# Side-chain changes in a minibinder against a DUF1843 protein

The target was a DUF1843 domain-containing protein from Stappiaceae, and the binder was a 74-residue minibinder that engaged it through two helices.

Target sequence: MKIEIPEEPTHMVTAIVAYAGIAKRLHVELEKHAETAGIDLEAIKSDLLNQAKKTVPHGDFAKDEVGLYHTMFEAIDTIFKPTK

Starting binder sequence: MSLKERTELLFKELRSGHNFIIDLLKEKEKKEKDKSKKKFLKSFRKDIQKFHDILFSKTKDAYKKIFGEEFDDN

Predicted complex (target, then binder):
Amino acid sequence: MKIEIPEEPTHMVTAIVAYAGIAKRLHVELEKHAETAGIDLEAIKSDLLNQAKKTVPHGDFAKDEVGLYHTMFEAIDTIFKPTK
Amino acid sequence: MSLKERTELLFKELRSGHNFIIDLLKEKEKKEKDKSKKKFLKSFRKDIQKFHDILFSKTKDAYKKIFGEEFDDN
């Protein structure tokens, strides 16, 4: 197996992905009780997506920074996406 | 480890992960010489902070509903 390891440019992306993984595991644990406790996980996802959209007023990014916001949006989607 | 204990561990890990991301963004901002990129990094850091604050707060509310107590945040 051959793996090329990025030196510095992906450190931030890796950190965000790891954070999303932790958050997903937390929500999976809580989801086991969500129906019993009346927890609305979709409402939490919607709040996070709306906040992310509001923090970029015109949707105008420098093209070289688009990747960080893309990673943030993917993190939100990953946290609440069922895996099984 | 119980479901409650595993959940509490994940809360602590989530905070640590957030703090790590914030520290990385602050260091990149500090070293960045391009004013436009520096401004972007600051704005992105604020967005990440807001994202974490919403997630952590709402998830703490869920914890309280499930376990009947507030997450002990020492």

The site on the target was mostly helical. It combined nonpolar and aromatic residues, including Ile16, Tyr19, Ile22, Leu26, Leu48, Tyr69 and Met72, with polar ones such as Arg25, His27, Glu29, His33, Asp47 and Gln51. All structures and binding effects described here were computed, and none was measured in a laboratory. Each candidate carried one change to the binder and was compared with the running best, initially the starting design.

## 1. Candidate F44L

Binder Phe44, on the second helix, lay against target Ile16, Leu68, Tyr69 and Met72. The F44L variant was evaluated, and the prediction was strongly detrimental. The starting design remained the running best.

The variant could not be placed reliably on the target, so the contacts of Leu44 were unknown. Leucine is hydrophobic but smaller than phenylalanine, and it probably could not fill the space that the ring had occupied.

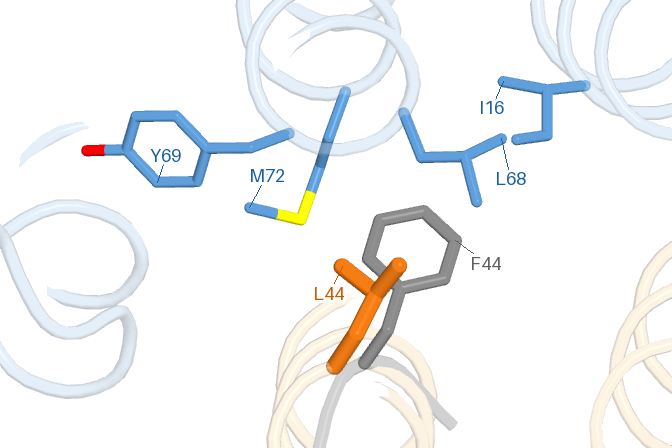
F44L with target Ile16, Leu68, Tyr69 and Met72, showing the old side chain in gray, the new one in orange and target residues in blue. Only one of the repeated predictions is pictured each time, with dashes for its possible hydrogen bonds; some don't hold up in repeat predictions, and the text doesn't count them.

## 2. Candidate T59Y

Binder Thr59, farther along the second helix, touched target Leu26 and formed a hydrogen bond with target His27. The effect of T59Y was a large increase in predicted binding, and this candidate became the running best.

Tyr59 kept both interactions and also packed against target His27, Leu30 and Ile44. The likely explanation was that tyrosine covered more nonpolar surface while still offering a hydroxyl group. Elsewhere, binder Phe51 exchanged target Tyr19 and Ile79 for Met72, and binder Leu3 lost contact with target Glu29.

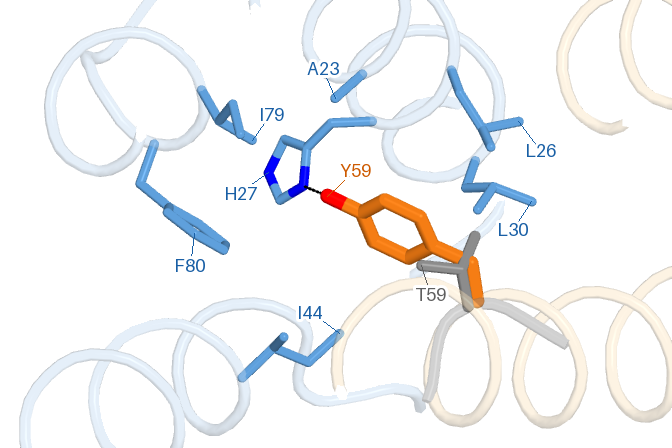
T59Y among target residues including Leu26, His27, Leu30 and Ile44.

## 3. Candidate A62G

The methyl group of binder Ala62, on the second helix, rested against target Leu30 and Ile39. With A62G introduced, the predicted affinity fell, and alanine was retained.

Gly62 only grazed target Leu30, and several contacts shifted elsewhere, including the loss of a salt bridge between binder Glu13 and target Arg25. Glycine removes a small packing group and favors helices less than alanine does, and either effect could have contributed.

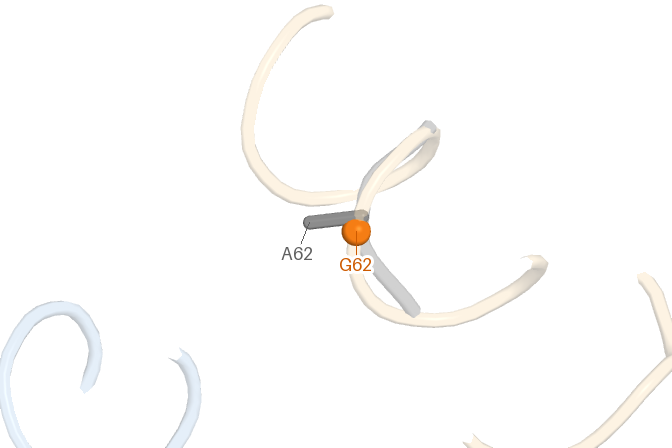
A62G, with the old binder superimposed on the new pose and no target residue near enough to be drawn.

## 4. Candidate Y59M

Binder Tyr59 contacted target Leu26, His27, Leu30 and Ile44, with a hydrogen bond to His27. Evaluation of Y59M returned a strongly detrimental prediction, so tyrosine stayed in the running best.

Met59 still touched target Leu26, His27 and Leu30, but lost Ile44 and the hydrogen bond. Contacts from binder Ile54 to target Gln51 and from binder Lys65 to target Ile39 also disappeared. Threonine had offered the hydrogen bond with little packing, and methionine offered packing without the bond, which suggested that this position favored a side chain able to supply both.

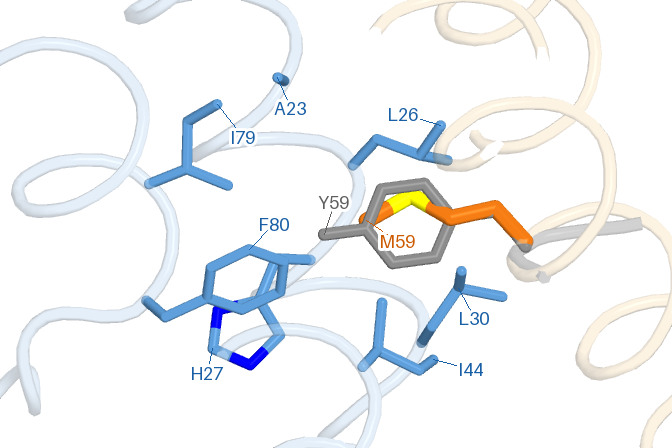
Y59M among target residues including Leu26, His27, Leu30 and Ile44.

## 5. Candidate E13M

Binder Glu13, on the first helix, touched target Ile22 and formed a salt bridge with target Arg25. Under E13M, predicted binding stayed about where it was, and the change was not kept.

Met13 preserved the contact with target Ile22 but had no charge to pair with the arginine. The salt bridge apparently contributed little, as is common when water competes for the charged groups.

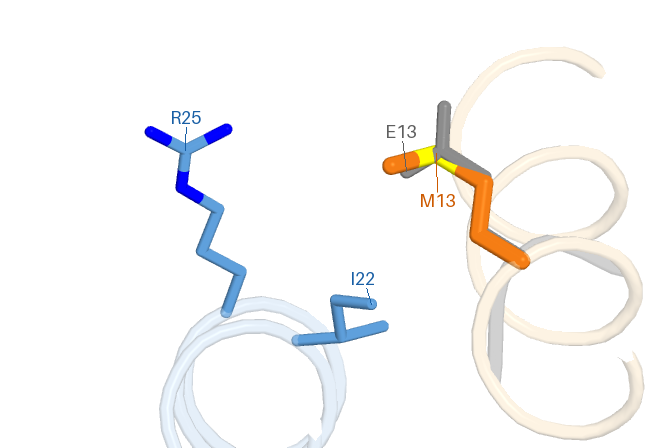
E13M beside target Ile22 and Arg25.

## 6. Candidate F44M

The ring of binder Phe44 spanned target Ile16, Leu68, Tyr69 and Met72. With F44M introduced, the computed affinity fell, and phenylalanine was retained.

Met44 kept only target Leu68 and Tyr69. Among other shifts, binder Ile48 and Phe51 lost target Met72, and binder Phe40 lost target Leu68. Together with the leucine result, this suggested that hydrophobicity alone was insufficient and that the broad, rigid ring supported the packing around it.

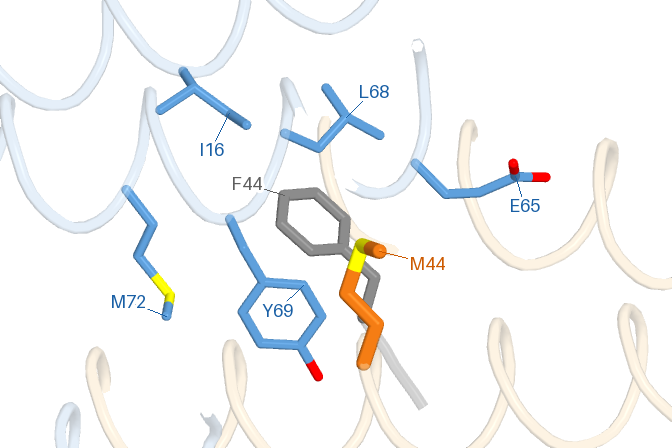
F44M with target Ile16, Glu65, Leu68, Tyr69 and Met72.

## 7. Candidate K37V

Binder Lys37, early in the second helix, made only marginal contact with target Glu65. The K37V variant was assessed, and the change was predicted to be inconsequential. It was not carried forward.

Val37 was similarly peripheral to target Glu65. The lysine had formed no salt bridge despite the opposite charge nearby, so there was probably little to lose.

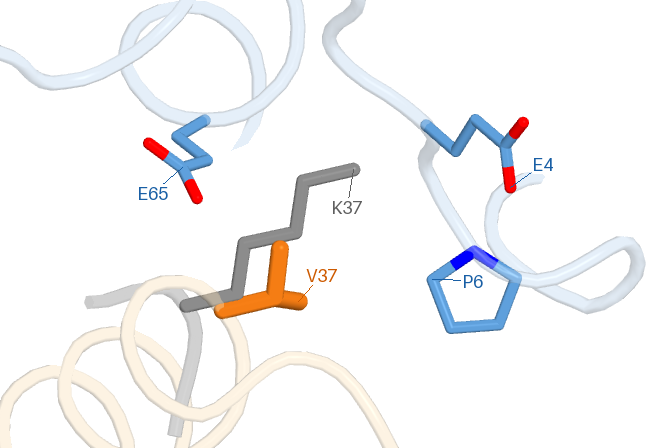
K37V with target Glu4, Pro6 and Glu65.

## 8. Candidate R6K

Binder Arg6, on the first helix, lay against target Glu29 in a salt bridge, close to the like charge of target Lys32. R6K left predicted binding essentially where it had been, and arginine stayed.

Lys6 reproduced the same arrangement. Both side chains are long and positively charged, which plausibly made them interchangeable here.

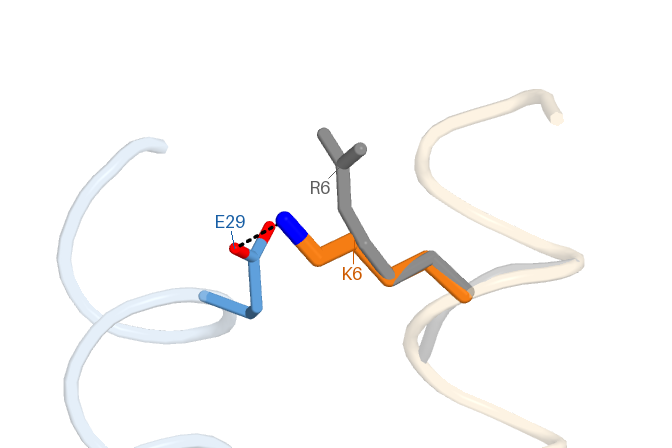
R6K beside target Glu29.

## 9. Candidate L10Y

Binder Leu10, on the first helix, sat against target Arg25, Leu26 and Glu29. With L10Y introduced, the modelled affinity held steady, and the running best was unchanged.

Tyr10 touched the same three residues, while the salt bridge from binder Glu13 to target Arg25 was lost. The larger side chain reached no new partner, which may explain why tyrosine did not help here as it had at binder position 59.

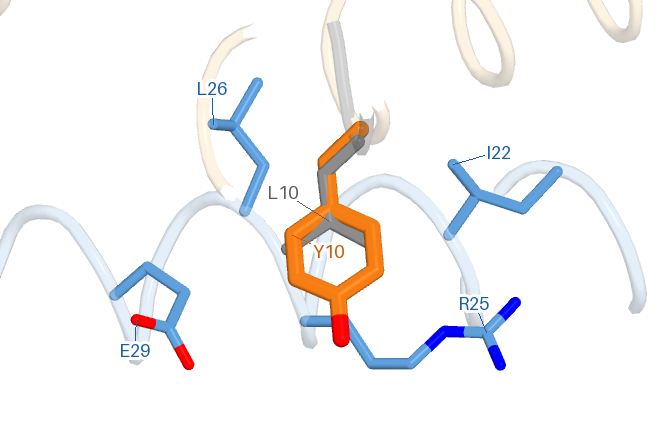
L10Y with target Ile22, Arg25, Leu26 and Glu29.

## 10. Candidate G17K

Binder Gly17, in the first helix, scarcely reached target Tyr19. The computed verdict on the G17K variant was neutral, and glycine was kept.

Lys17 extended across target Ala15, Ala18, Tyr19 and Ile22, and binder Leu55 gained contact with target Leu48. The added contacts did not explain the flat outcome. The cost of confining a flexible, charged side chain on a largely nonpolar surface may have offset them.

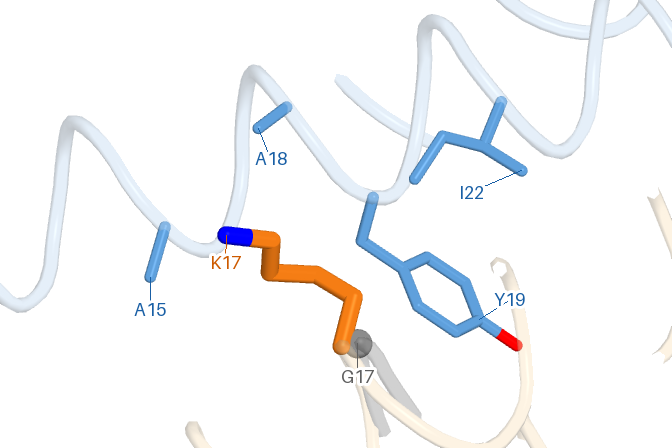
G17K with target Ala15, Ala18, Tyr19 and Ile22.

## 11. Candidate S43T

Binder Ser43, on the second helix, lightly brushed target Tyr69. Predicted binding stayed level after S43T, and the change was set aside.

Thr43 made the same faint contact, and elsewhere binder Leu24 gained target His11. The extra methyl group apparently found no useful surface to cover.

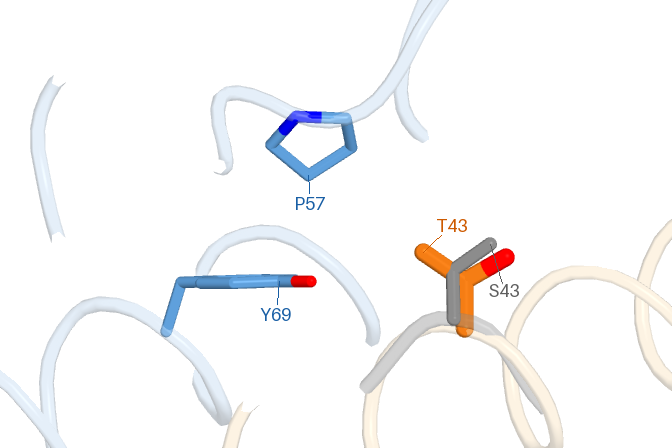
S43T near target Pro57 and Tyr69.

## 12. Candidate E13R

E13R reversed the charge of binder Glu13, which touched target Ile22 and paired with target Arg25. With the change introduced, the predicted affinity held steady, and glutamate remained.

Arg13 still lay against target Ile22 but put a positive charge near target Arg25. Negative, neutral and positive side chains had now fared alike, strengthening the inference that charge mattered little at this position.

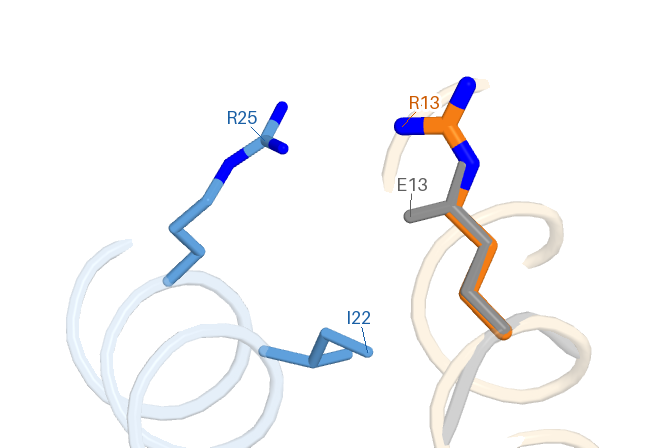
E13R beside target Ile22 and Arg25.

## 13. Candidate I54S

Binder Ile54, on the second helix, packed against target Leu48 and Gln51. The I54S variant was evaluated, and the prediction was beneficial. It became the running best, which now carried T59Y and I54S.

Ser54 replaced that packing with a hydrogen bond to target Gln51, and binder Lys50 gained a backbone hydrogen bond with the same residue. Binder Leu55 exchanged target Tyr19 for Leu48, while binder Phe51 exchanged target Met72 for Ile79. A small hydroxyl side chain probably suited the glutamine amide better and may have let its neighbors settle differently against the target.

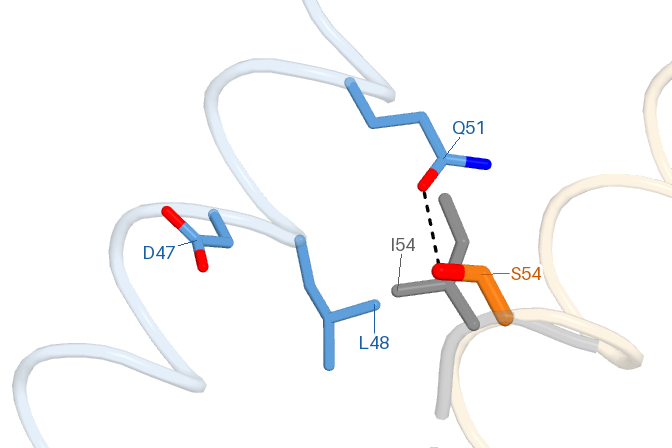
I54S with target Asp47, Leu48 and Gln51.

## 14. Candidate G17Q

In the new running best, binder Gly17 still made only glancing contact with target Tyr19. G17Q had no appreciable effect on predicted binding and was not adopted.

Gln17 formed a hydrogen bond to the backbone of target Ala15 and touched target Ala18, Tyr19 and Ile22. As with lysine, there was room for a long side chain, but the new contacts gave no evident advantage, possibly because they only repaid the cost of immobilizing it and removing its water.

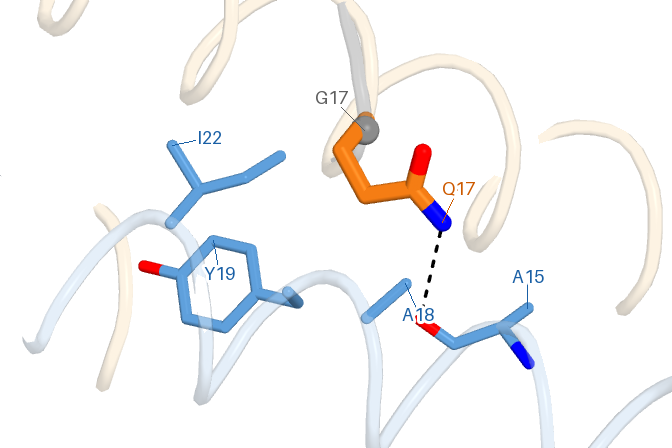
G17Q with target Ala15, Ala18, Tyr19 and Ile22.

## 15. Candidate S36F

Binder Ser36, near the start of the second helix, was just within reach of target Phe61. With S36F introduced, the computed affinity remained about the same, and serine was kept.

Phe36 made no consistent contact with the target. Two aromatic rings can pack favorably, but these were apparently not positioned to do so.

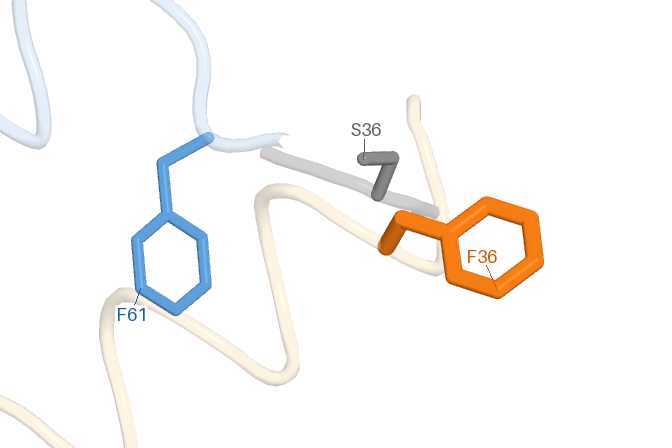
S36F with target Phe61.

## 16. Candidate S36D

S36D placed a negative charge at the same binder position, where serine had skimmed target Phe61. On evaluation, this change was predicted to be inconsequential, and the running best stood.

Asp36 had no persistent target partner either. The similar results for serine, phenylalanine and aspartate suggested that the position lay outside the working interface.

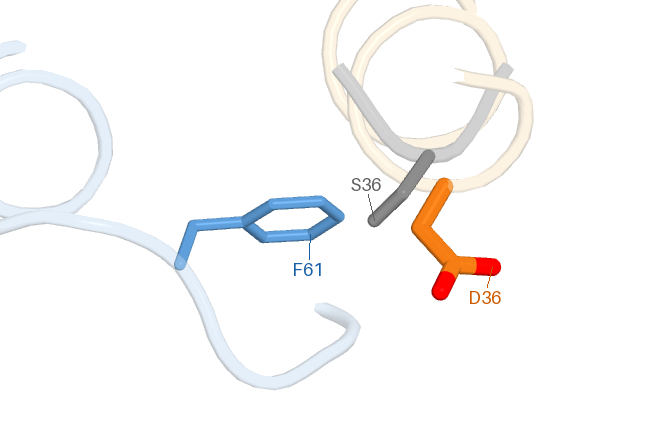
S36D with target Phe61.

## 17. Candidate R6Y

R6Y removed the charge of binder Arg6, which paired with target Glu29 and lay near target Lys32. Predicted binding stayed at about the same level, and arginine was retained.

Tyr6 rested against target Glu29 without a salt bridge. Binder Glu13 also lost its bridge to target Arg25, while binder Leu24 gained target His11. Relief of repulsion from target Lys32 may have balanced the lost attraction, or the packing shared by arginine, lysine and tyrosine may have sufficed.

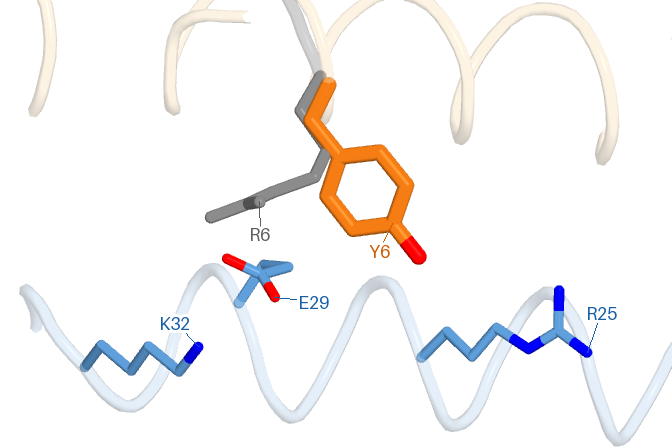
R6Y with target Arg25, Glu29 and Lys32.

## 18. Candidate L3D

Binder Leu3, at the start of the first helix, touched target His33. With L3D introduced, the predicted affinity of the binder for the target rose, and this candidate became the running best.

Asp3 kept the contact with target His33 and added a hydrogen bond to it, while binder Leu24 gained target His11. The hydrogen bond plausibly outweighed the like charge of target Glu29 nearby. The Leu24 contact was a less likely cause, because it had also appeared in candidates that did not improve.

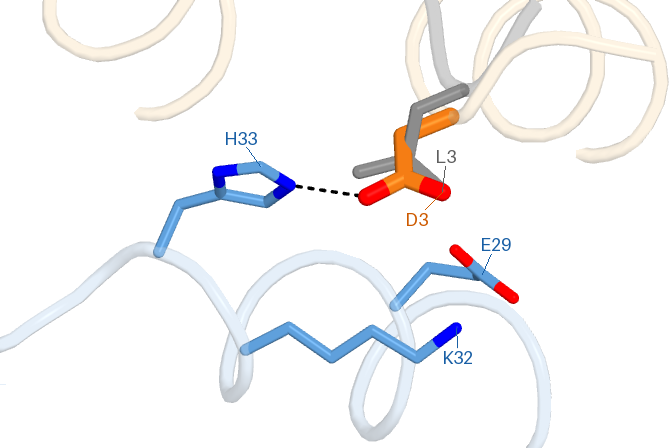
L3D with target Glu29, Lys32 and His33.

## The best design and the target's preferences

The best design overall carried L3D, I54S and T59Y. It was predicted to bind far better than the starting design, and its interface was modelled with confidence.

Final binder sequence: MSDKERTELLFKELRSGHNFIIDLLKEKEKKEKDKSKKKFLKSFRKDIQKFHDSLFSKYKDAYKKIFGEEFDDN

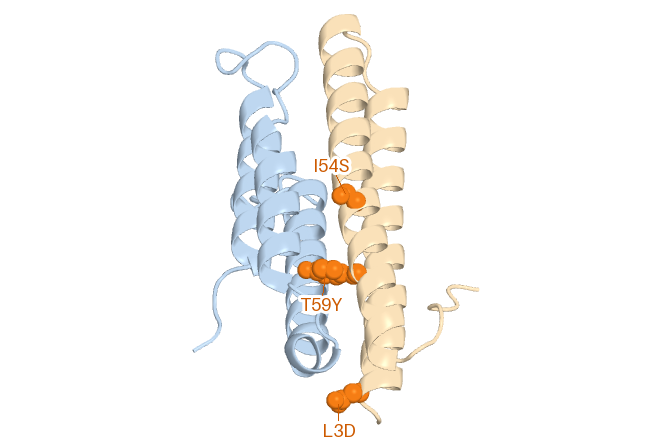
The whole final complex, with the target in pale blue, the binder in pale orange and the side chains changed by L3D, I54S and T59Y as orange spheres.

The predictions most strongly favored two aromatic residues on the binder's second helix. Position 44 did best with phenylalanine, spanning target Ile16, Leu68, Tyr69 and Met72. Position 59 did best with tyrosine, which covered target Leu26, Leu30 and Ile44 while hydrogen bonding to His27. Alanine was preferred to glycine at binder position 62. Opposite two polar target residues, short hydrogen-bonding side chains were favored over branched hydrophobic ones: binder Ser54 for target Gln51, and binder Asp3 for target His33. Binder Leu14, Ile21, Phe40, Phe51 and Ile66 supplied further packing, although their importance was not tested.

Binder positions 6, 10, 13, 17, 36, 37 and 43 tolerated the changes tried without benefiting, so extra contacts or a salt bridge did not by themselves signal stronger predicted binding. The changes to avoid, according to the predictions, were those that thinned the packing on the target's nonpolar patches: replacing the ring at binder position 44 or 59 with a nonaromatic side chain, or removing the methyl group at position 62.